# Side-chain swaps in a nanobody against a Bacteroidota SRPBCC family protein

The target, an SRPBCC family protein from Bacteroidota: MNAPIDVVFAIVTNNQDWHYRSSLDDLEIIRTQGDIEEWEETANGVTIRFKTLEKIPHSFYSFKMDSKMFTGEWQATFEPEEGGKTLFTATEKIEYKNLIYRLVGYAFMDLNKFMTIYQEELTARIELEKTKAK

The starting nanobody, numbered sequentially along its chain: QVQLVETGGGLVQAGGSLRLSCAASGNISSIRNMGWFRQAPGKQRELVAAILEGGLPVYADSVKGRFTISRDNTKGSVYLQMNSLKPEDTAVYYCAASSYDEERHINTYWGRGTQVTVSS

Structure prediction before any mutation:
Amino acid sequence: MNAPIDVVFAIVTNNQDWHYRSSLDDLEIIRTQGDIEEWEETANGVTIRFKTLEKIPHSFYSFKMDSKMFTGEWQATFEPEEGGKTLFTATEKIEYKNLIYRLVGYAFMDLNKFMTIYQEELTARIELEKTKAK
Amino acid sequence: QVQLVETGGGLVQAGGSLRLSCAASGNISSIRNMGWFRQAPGKQRELVAAILEGGLPVYADSVKGRFTISRDNTKGSVYLQMNSLKPEDTAVYYCAASSYDEERHINTYWGRGTQVTVSS
């Protein structure tokens, strides 16, 4: 990511600023207690429940996902790079609750495409933030 | 590009039956999978039944033995026969279809839904 680590971390962790993500129809914050948030994202008719697991400022951010069909965990690390850039690394692990849900998930859901679009739009959002600061 | 239209919803007494139909239009030859999902107020959308590529029917446990899914590949239609309906089956029922593009990405299409209400 072509921005300082504090800028990247702030954008990634800010659930109030989600409209740049074209894949989402809605994001609703359910509960906030300190660094722990619970929220729901709705995309293409599907709603998934999220909860913060860890939030280590400018270093690490993770949350879990839960739906009727699967559970999951998302993790990101933030490391400084030369030129005031940030190495942003995100991973996602999905476990379907049974074989039928796994087959249906593979047939009707493209979680890899969702993640790819997220990374592209996050990159663009960070570039926009840089132009505002100048 | 695929458009889906559901019909057959309505109000029925518990123990009754309904038959839902979903008609696809557009590029129907590209459709690999079709199915039915439902969403009750305040709940997540959930699988009801699907016919996967190759003709494999799958059902959610809550409807197994009561609902039967079928598909007419020549018309691009999918049907859901719902028997022994219970009040907990009350929901908006959505038809779904999926296709794969040349990059093997999944394109998923949804109908606008049809209301099913089961009174006790």
């Amino acid at each position: 990511m072509n921005a300082p680590i504090d800028v990247v971390f702030a954008i990634v962790t800010n659930n109030q600023d989600w409209h740049y993500r074209s894949s989402l129809d809605d994001l609703e914050i359910i509960r906030t207690q300190g660094d722990i948030e619970e929220w729901e994202e709705t995309a293409n008719g599907v709603t998934i429940r999220f909860k913060t697991l860890e939030k280590i400022p400018h270093s690490f951010y993770s949350f879990k996902m839960d739906s009727k069909m699967f559970t999951g965990e998302w993790q990101a690390t933030f490391e400084p790079e030369e030129g005031g850039k940030t190495l942003f690394t995100a991973t996602e692990k999905i476990e379907y609750k049974n074989l039928i849900y796994r087959l249906v998930g593979y047939a009707f859901m493209d979680l890899n495409k969702f993640m790819t679009i997220y990374q592209e739009e996050l990159t663009a959002r960070i570039e926009l933030e840089k132009t505002k600061a100048k | 590009q695929v458009q889906l239209v559901e019909t057959g919803g309505g109000l029925v007494q518990a123990g009754g039956s309904l038959r839902l139909s979903c008609a696809a239009s557009g590029n129907i030859s590209s459709i690999r999978n079709m199915g039915w999902f439902r969403q009750a107020p305040g709940k997540q959308r959930e699988l009801v039944a699907a016919i996967l590529e190759g003709g494999l029917p799958v059902y959610a446990d809550s409807v197994k033995g009561r609902f039967t899914i079928s598909r007419d590949n020549t018309k691009g239609s999918v049907y859901l026969q719902m028997n022994s309906l219970k009040p907990e089956d009350t929901a908006v029922y959505y038809c779904a279809a999926s296709s794969y593009d040349e990059e093997r990405h999944i394109n998923t299409y949804w109908g606008r839904g049809t209301q099913v209400t089961v009174s006790s």

All structures and binding changes here are computed predictions, not measurements.

1. The first variant is N33→K + L52→T. Predicted binding is greatly diminished by it. In the parent, N33 in CDR1 rests against the target's helical A107 and F108, and L52 in CDR2 against its L103. A long, charged lysine and a small, polar threonine may both suit this greasy surface poorly, but the variant has no reliable pose in which to check.

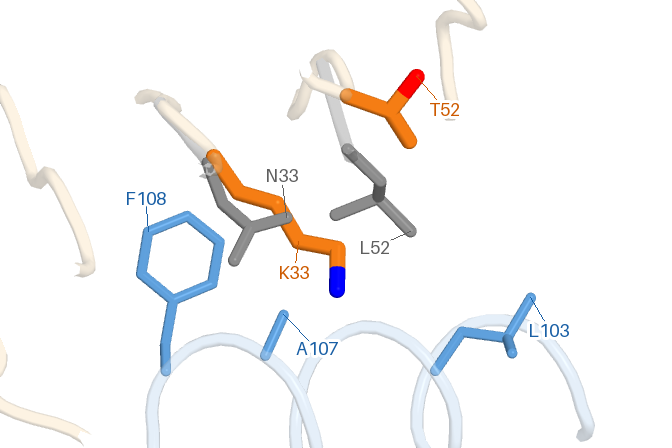
N33→K + L52→T laid onto the parent's pose near target L103, A107 and F108, with old side chains gray, new ones orange and target residues blue. Throughout, dashed lines are the polar contacts of just the one model drawn; the description keeps to bonds found in a majority of the models.

2. H105→F + I106→L, both in CDR3, renders the binder more potent in the prediction. The histidine only grazes the target's D110 and K113, whereas phenylalanine lies against K113 and T116. Leucine keeps isoleucine's contacts with target A107, F108 and D110, including a backbone hydrogen bond to D110. The ring's extra packing is the likelier cause, though the swaps are not separated. Both are carried forward.

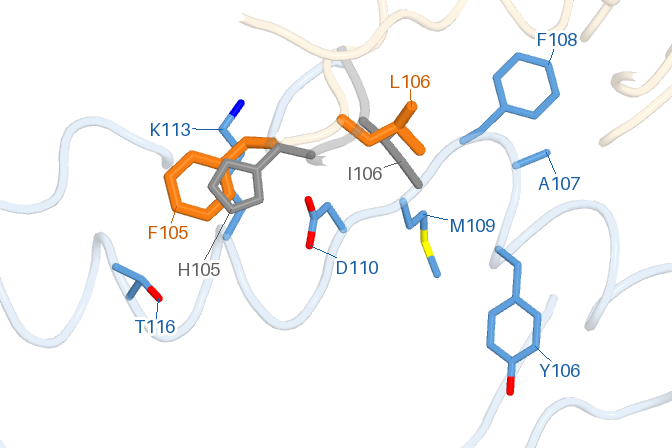
H105→F + I106→L beside target Y106 to D110, K113 and T116.

3. Relative to the parent, A96→L strengthens the modelled association. Both side chains, at the base of CDR3, touch the target's F108, but leucine probably fills more of the space beside the ring. The framework adjusts too, with binder R45 gaining hydrogen bonds to the backbone of target N44 and G45 while a few other contacts lapse. L96 joins the parent.

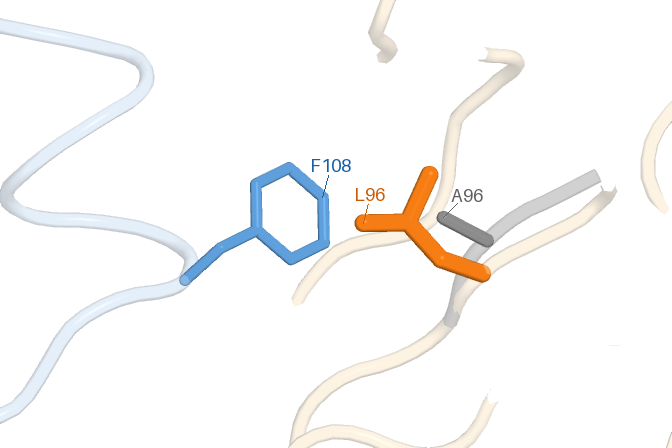
A96→L beside target F108.

4. Once L52→M + V58→L is introduced in CDR2, the computed interaction persists essentially unaltered. Position 52 trades the target's L103 for A107, while L58 keeps valine's contact with target I100 and reaches L103 as well. Hydrophobic contact seems mostly to be redistributed along the helix, and the parent stays.

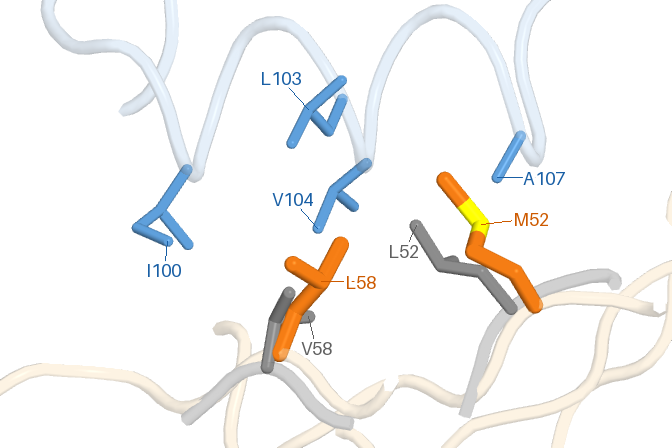
L52→M + V58→L along target I100, L103, V104 and A107.

5. Here N107→S, in CDR3, is examined. Predicted binding is about the same. Serine hydrogen-bonds to the target's K113 just as asparagine does, so either small polar residue appears to serve. Binder F105 also picks up target N112, to no evident benefit, and the swap is not kept.

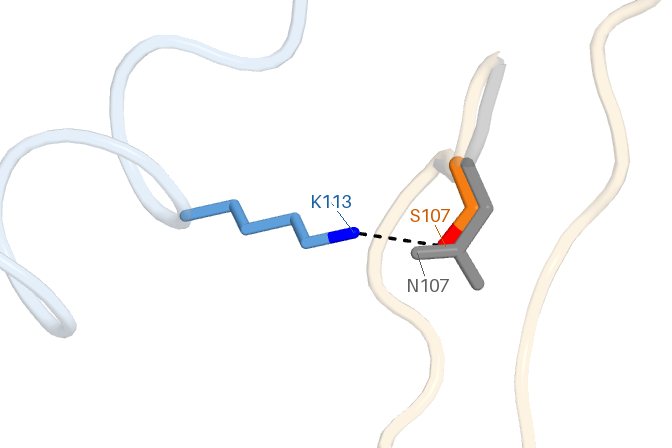
N107→S beside target K113.

6. L96→W leaves the binder far less potent by prediction. The parent's leucine sits against target F108, and with tryptophan the complex has no dependable pose. Since leucine improves on alanine, I infer that the space here accepts some bulk but not a rigid double ring. L96 stays.

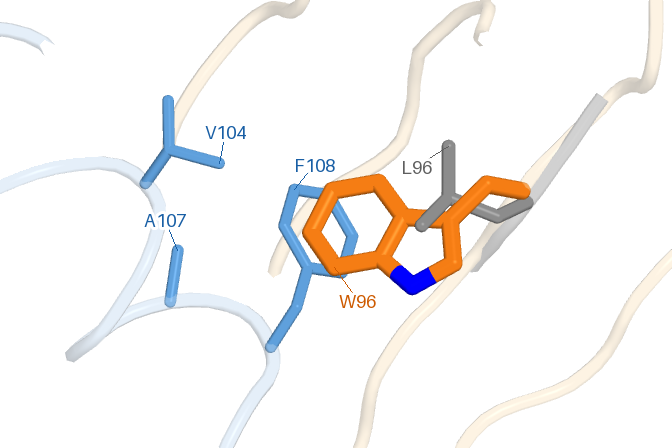
L96→W laid onto the parent's pose near target V104, A107 and F108.

7. Compared with the parent, L96→A + L106→R sharply weakens the predicted association. Alanine still touches target F108, but undoes the swap of variant 3. Arginine keeps the backbone bond to target D110, touches A107 and hydrogen-bonds to the backbone of target Y106, yet gives up leucine's packing on F108. That ring thus loses hydrophobic cover from two positions, which plausibly explains the drop.

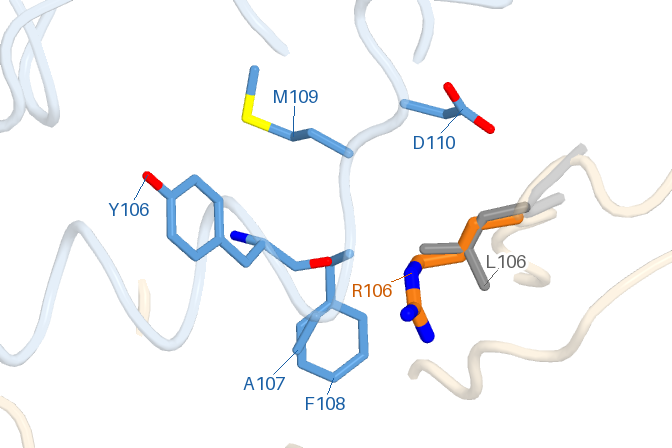
L106→R beside target Y106, A107, F108, M109 and D110.

8. With Y59→W + L106→R in place, the modelled interaction weakens. Position 59 in CDR2 only brushes target I100 with either ring. R106 again leaves target F108, this time bonding to the backbone of target Y106 and M109. Arginine is common to this variant and the last, so I suspect that its hydrogen bonds do not repay the lost packing, though it is never tested alone.

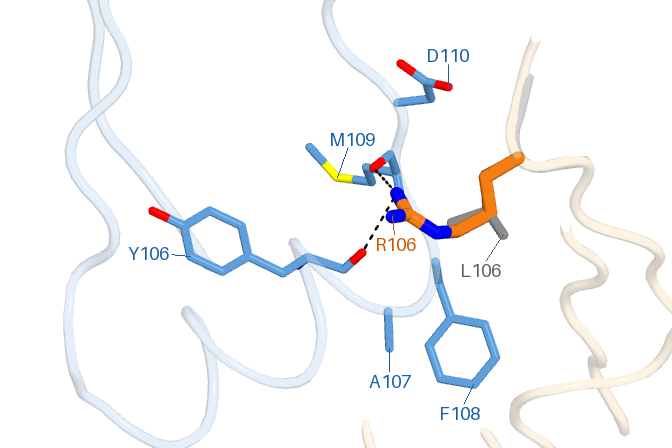
L106→R with target Y106 to D110.

9. Next comes F105→G + L106→I. Predicted binding is diminished by it. Glycine has no side chain to lay on target K113 and T116, and may also loosen CDR3. Isoleucine retains target F108 and D110. New backbone bonds form to target K113, but the bond from binder N107 is lost, as are those from binder R45 to target N44 and G45. As in variant 2, the ring looks the more important change.

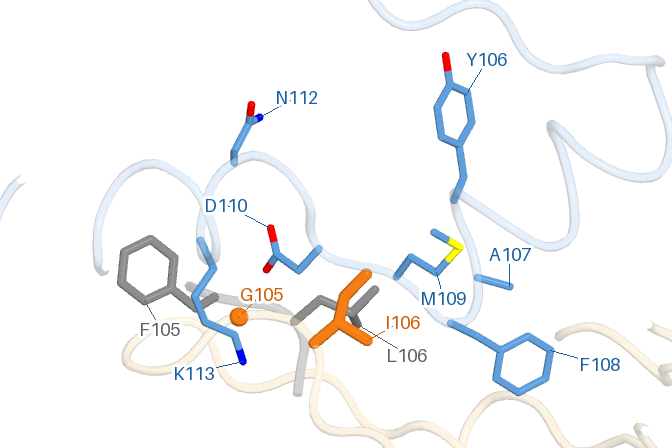
F105→G + L106→I near target F108, D110, N112 and K113.

10. N33→S renders the binder less potent in the model. In the current parent, this CDR1 asparagine hydrogen-bonds to the backbone of target A107 and packs against both A107 and F108. Serine keeps only the F108 contact, presumably being too short to make the bond. Because this swap comes alone, the loss belongs to position 33, and N33 stays.

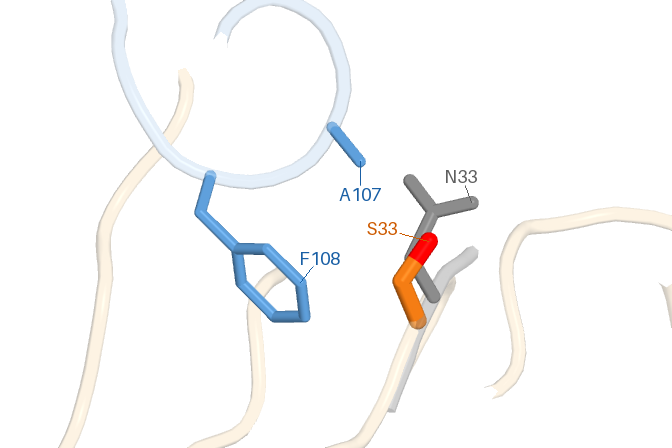
N33→S beside target A107 and F108.

11. Relative to the parent, V58→L + E103→R strengthens the computed association. L58 again spans target I100 and L103. In CDR3, E103 has no lasting contact, whereas arginine forms a salt bridge with the target's helical E120, and binder F105 now reaches target I117 too. The charge reversal is the more tempting explanation, since V58→L brings no net gain in variant 4, but there it has a different companion swap. Both swaps pass into the parent.

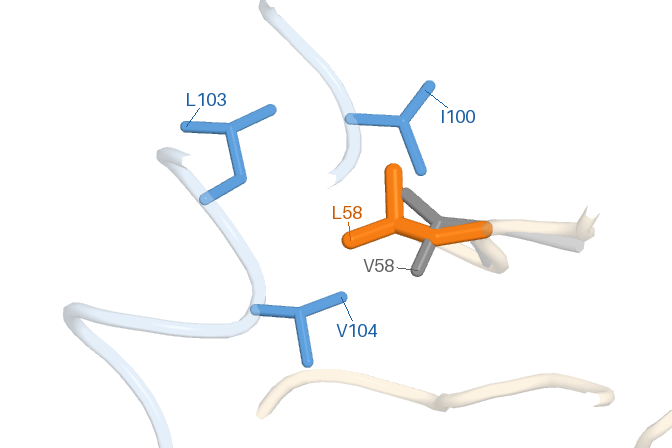
V58→L beside target I100, L103 and V104.

12. After P57→K + S99→L is introduced, the predicted interaction is little changed. Neither position, in CDR2 and CDR3 respectively, holds a steady contact with the target before or after, which probably explains why such different chemistry is tolerated. Binder L58 slips off target I100 without apparent cost. Neither swap is kept.

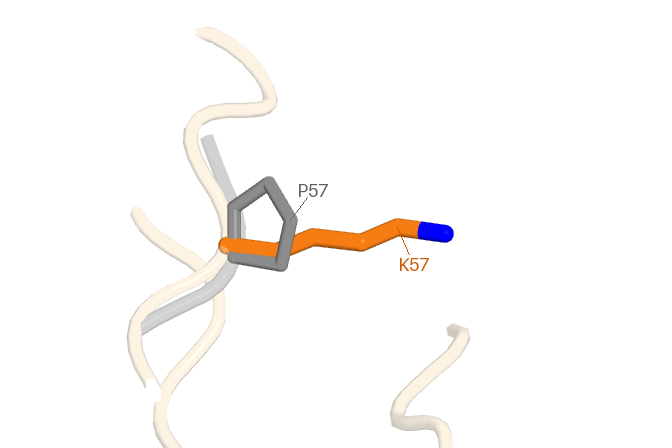
P57→K, with no target residue close enough to be drawn.

13. Here the swaps are G35→N + A97→E. Binding is predicted to be greatly diminished. The parent's G35 in CDR1 and A97 in CDR3 are tiny residues at the very edge of contact with target F108. Larger polar side chains might crowd the ring or disturb the nanobody's own packing, but without a trustworthy pose neither idea can be checked.

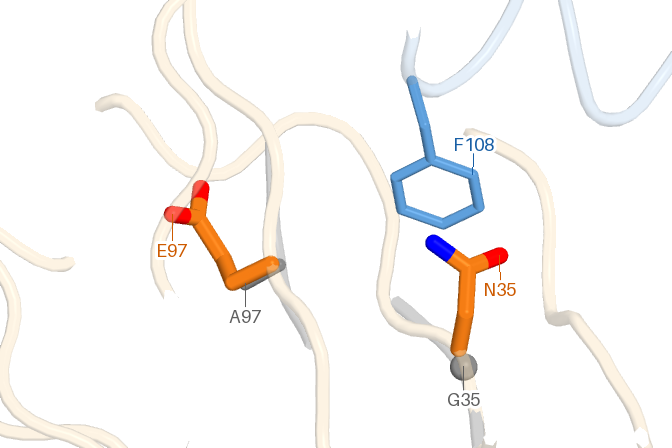
G35→N + A97→E laid onto the parent's pose near target F108.

14. L96→F + L106→T makes the binder a far less potent one in the prediction. F96 still meets target F108, but the shorter threonine lets go of it and holds only D110. Framework F37 also loses target V104. An oversized residue at 96 would fit the tryptophan result, and lost packing at 106 would fit the arginine results, so either or both may be responsible.

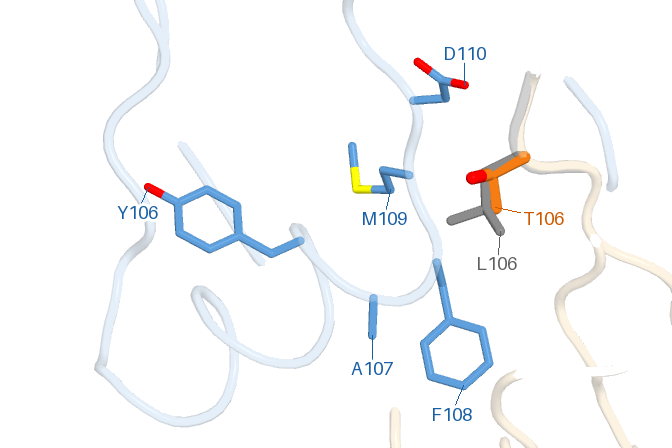
L106→T beside target Y106, A107, F108, M109 and D110.

15. Against the parent, L58→V + F105→Y weakens the modelled association. Valine keeps target I100 but no longer reaches L103. Tyrosine keeps target K113 and T116 but loses I117, perhaps because its hydroxyl sits badly near that hydrophobic side chain. Each swap gives up some nonpolar contact, and their shares of the loss cannot be separated.

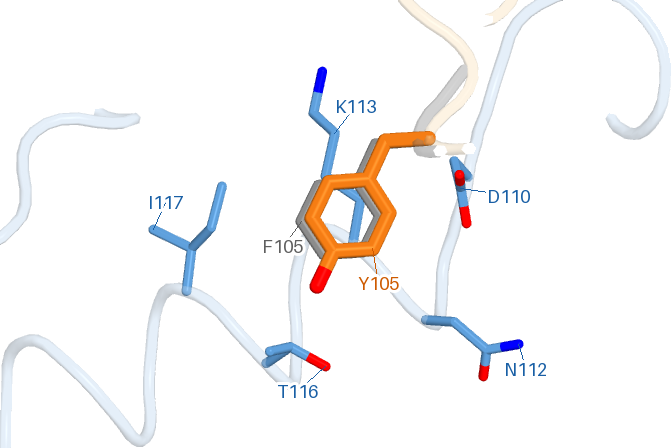
F105→Y near target D110, N112, K113, T116 and I117.

16. Once Y59→H + S98→M is introduced, the computed interaction weakens greatly. Position 59 remains marginal to target I100. In CDR3, S98 hydrogen-bonds to the backbone of target A107 while touching F108. Methionine keeps the F108 contact but has no hydroxyl for the bond. That loss, perhaps with crowding, is the likelier cause, though the histidine cannot be cleared.

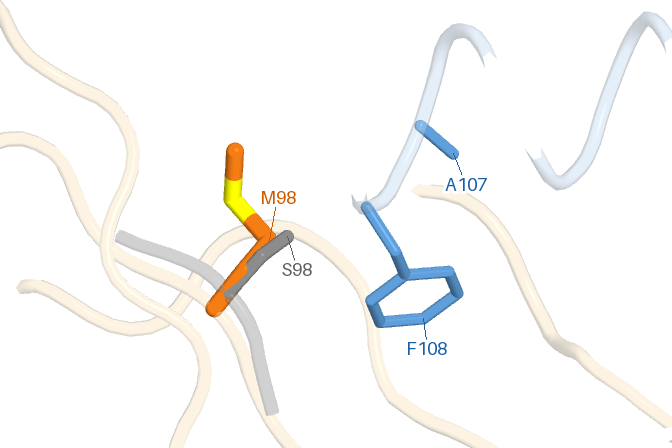
S98→M beside target A107 and F108.

The best design overall is variant 11, carrying V58→L + A96→L + E103→R + H105→F + I106→L. It is predicted to bind far better than the starting nanobody, with a confidently modelled interface.

Its sequence: QVQLVETGGGLVQAGGSLRLSCAASGNISSIRNMGWFRQAPGKQRELVAAILEGGLPLYADSVKGRFTISRDNTKGSVYLQMNSLKPEDTAVYYCLASSYDERRFLNTYWGRGTQVTVSS

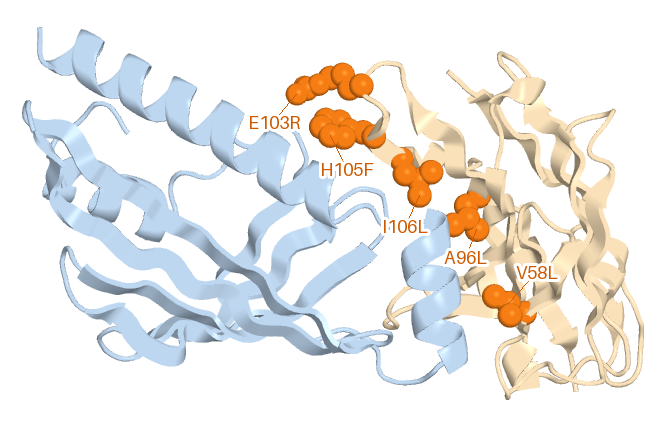
The final complex, with the target pale blue, the binder pale orange and side chains that differ from the start as orange spheres.

The predictions favor, above all, a close fit around the target's F108. Leucine at binder position 96 does better than alanine and far better than tryptophan, and the best design also covers the ring with L106. Beside them, the binder's small polar N33 and S98 hydrogen-bond to the backbone of target A107.

On one side of this core, the predictions favor hydrophobic cover for target I100, Y101, L103 and V104, supplied by binder L58 and framework F37 and L47. On the other, they favor phenylalanine at 105 against target K113, T116 and I117, a small polar residue at 107 for target K113, and probably arginine at 103 opposite target E120. The framework also pairs E46 with target K68 and W110 with target N44, though neither position is varied.

The changes to avoid, on these predictions, are aromatic bulk at binder position 96, shortening N33, and removing the hydroxyl at 98. Charged or polar residues at 106, glycine or tyrosine at 105, and larger polar residues at 35 and 97 also look unfavorable, although these, like the swap at 98, are seen only in paired swaps.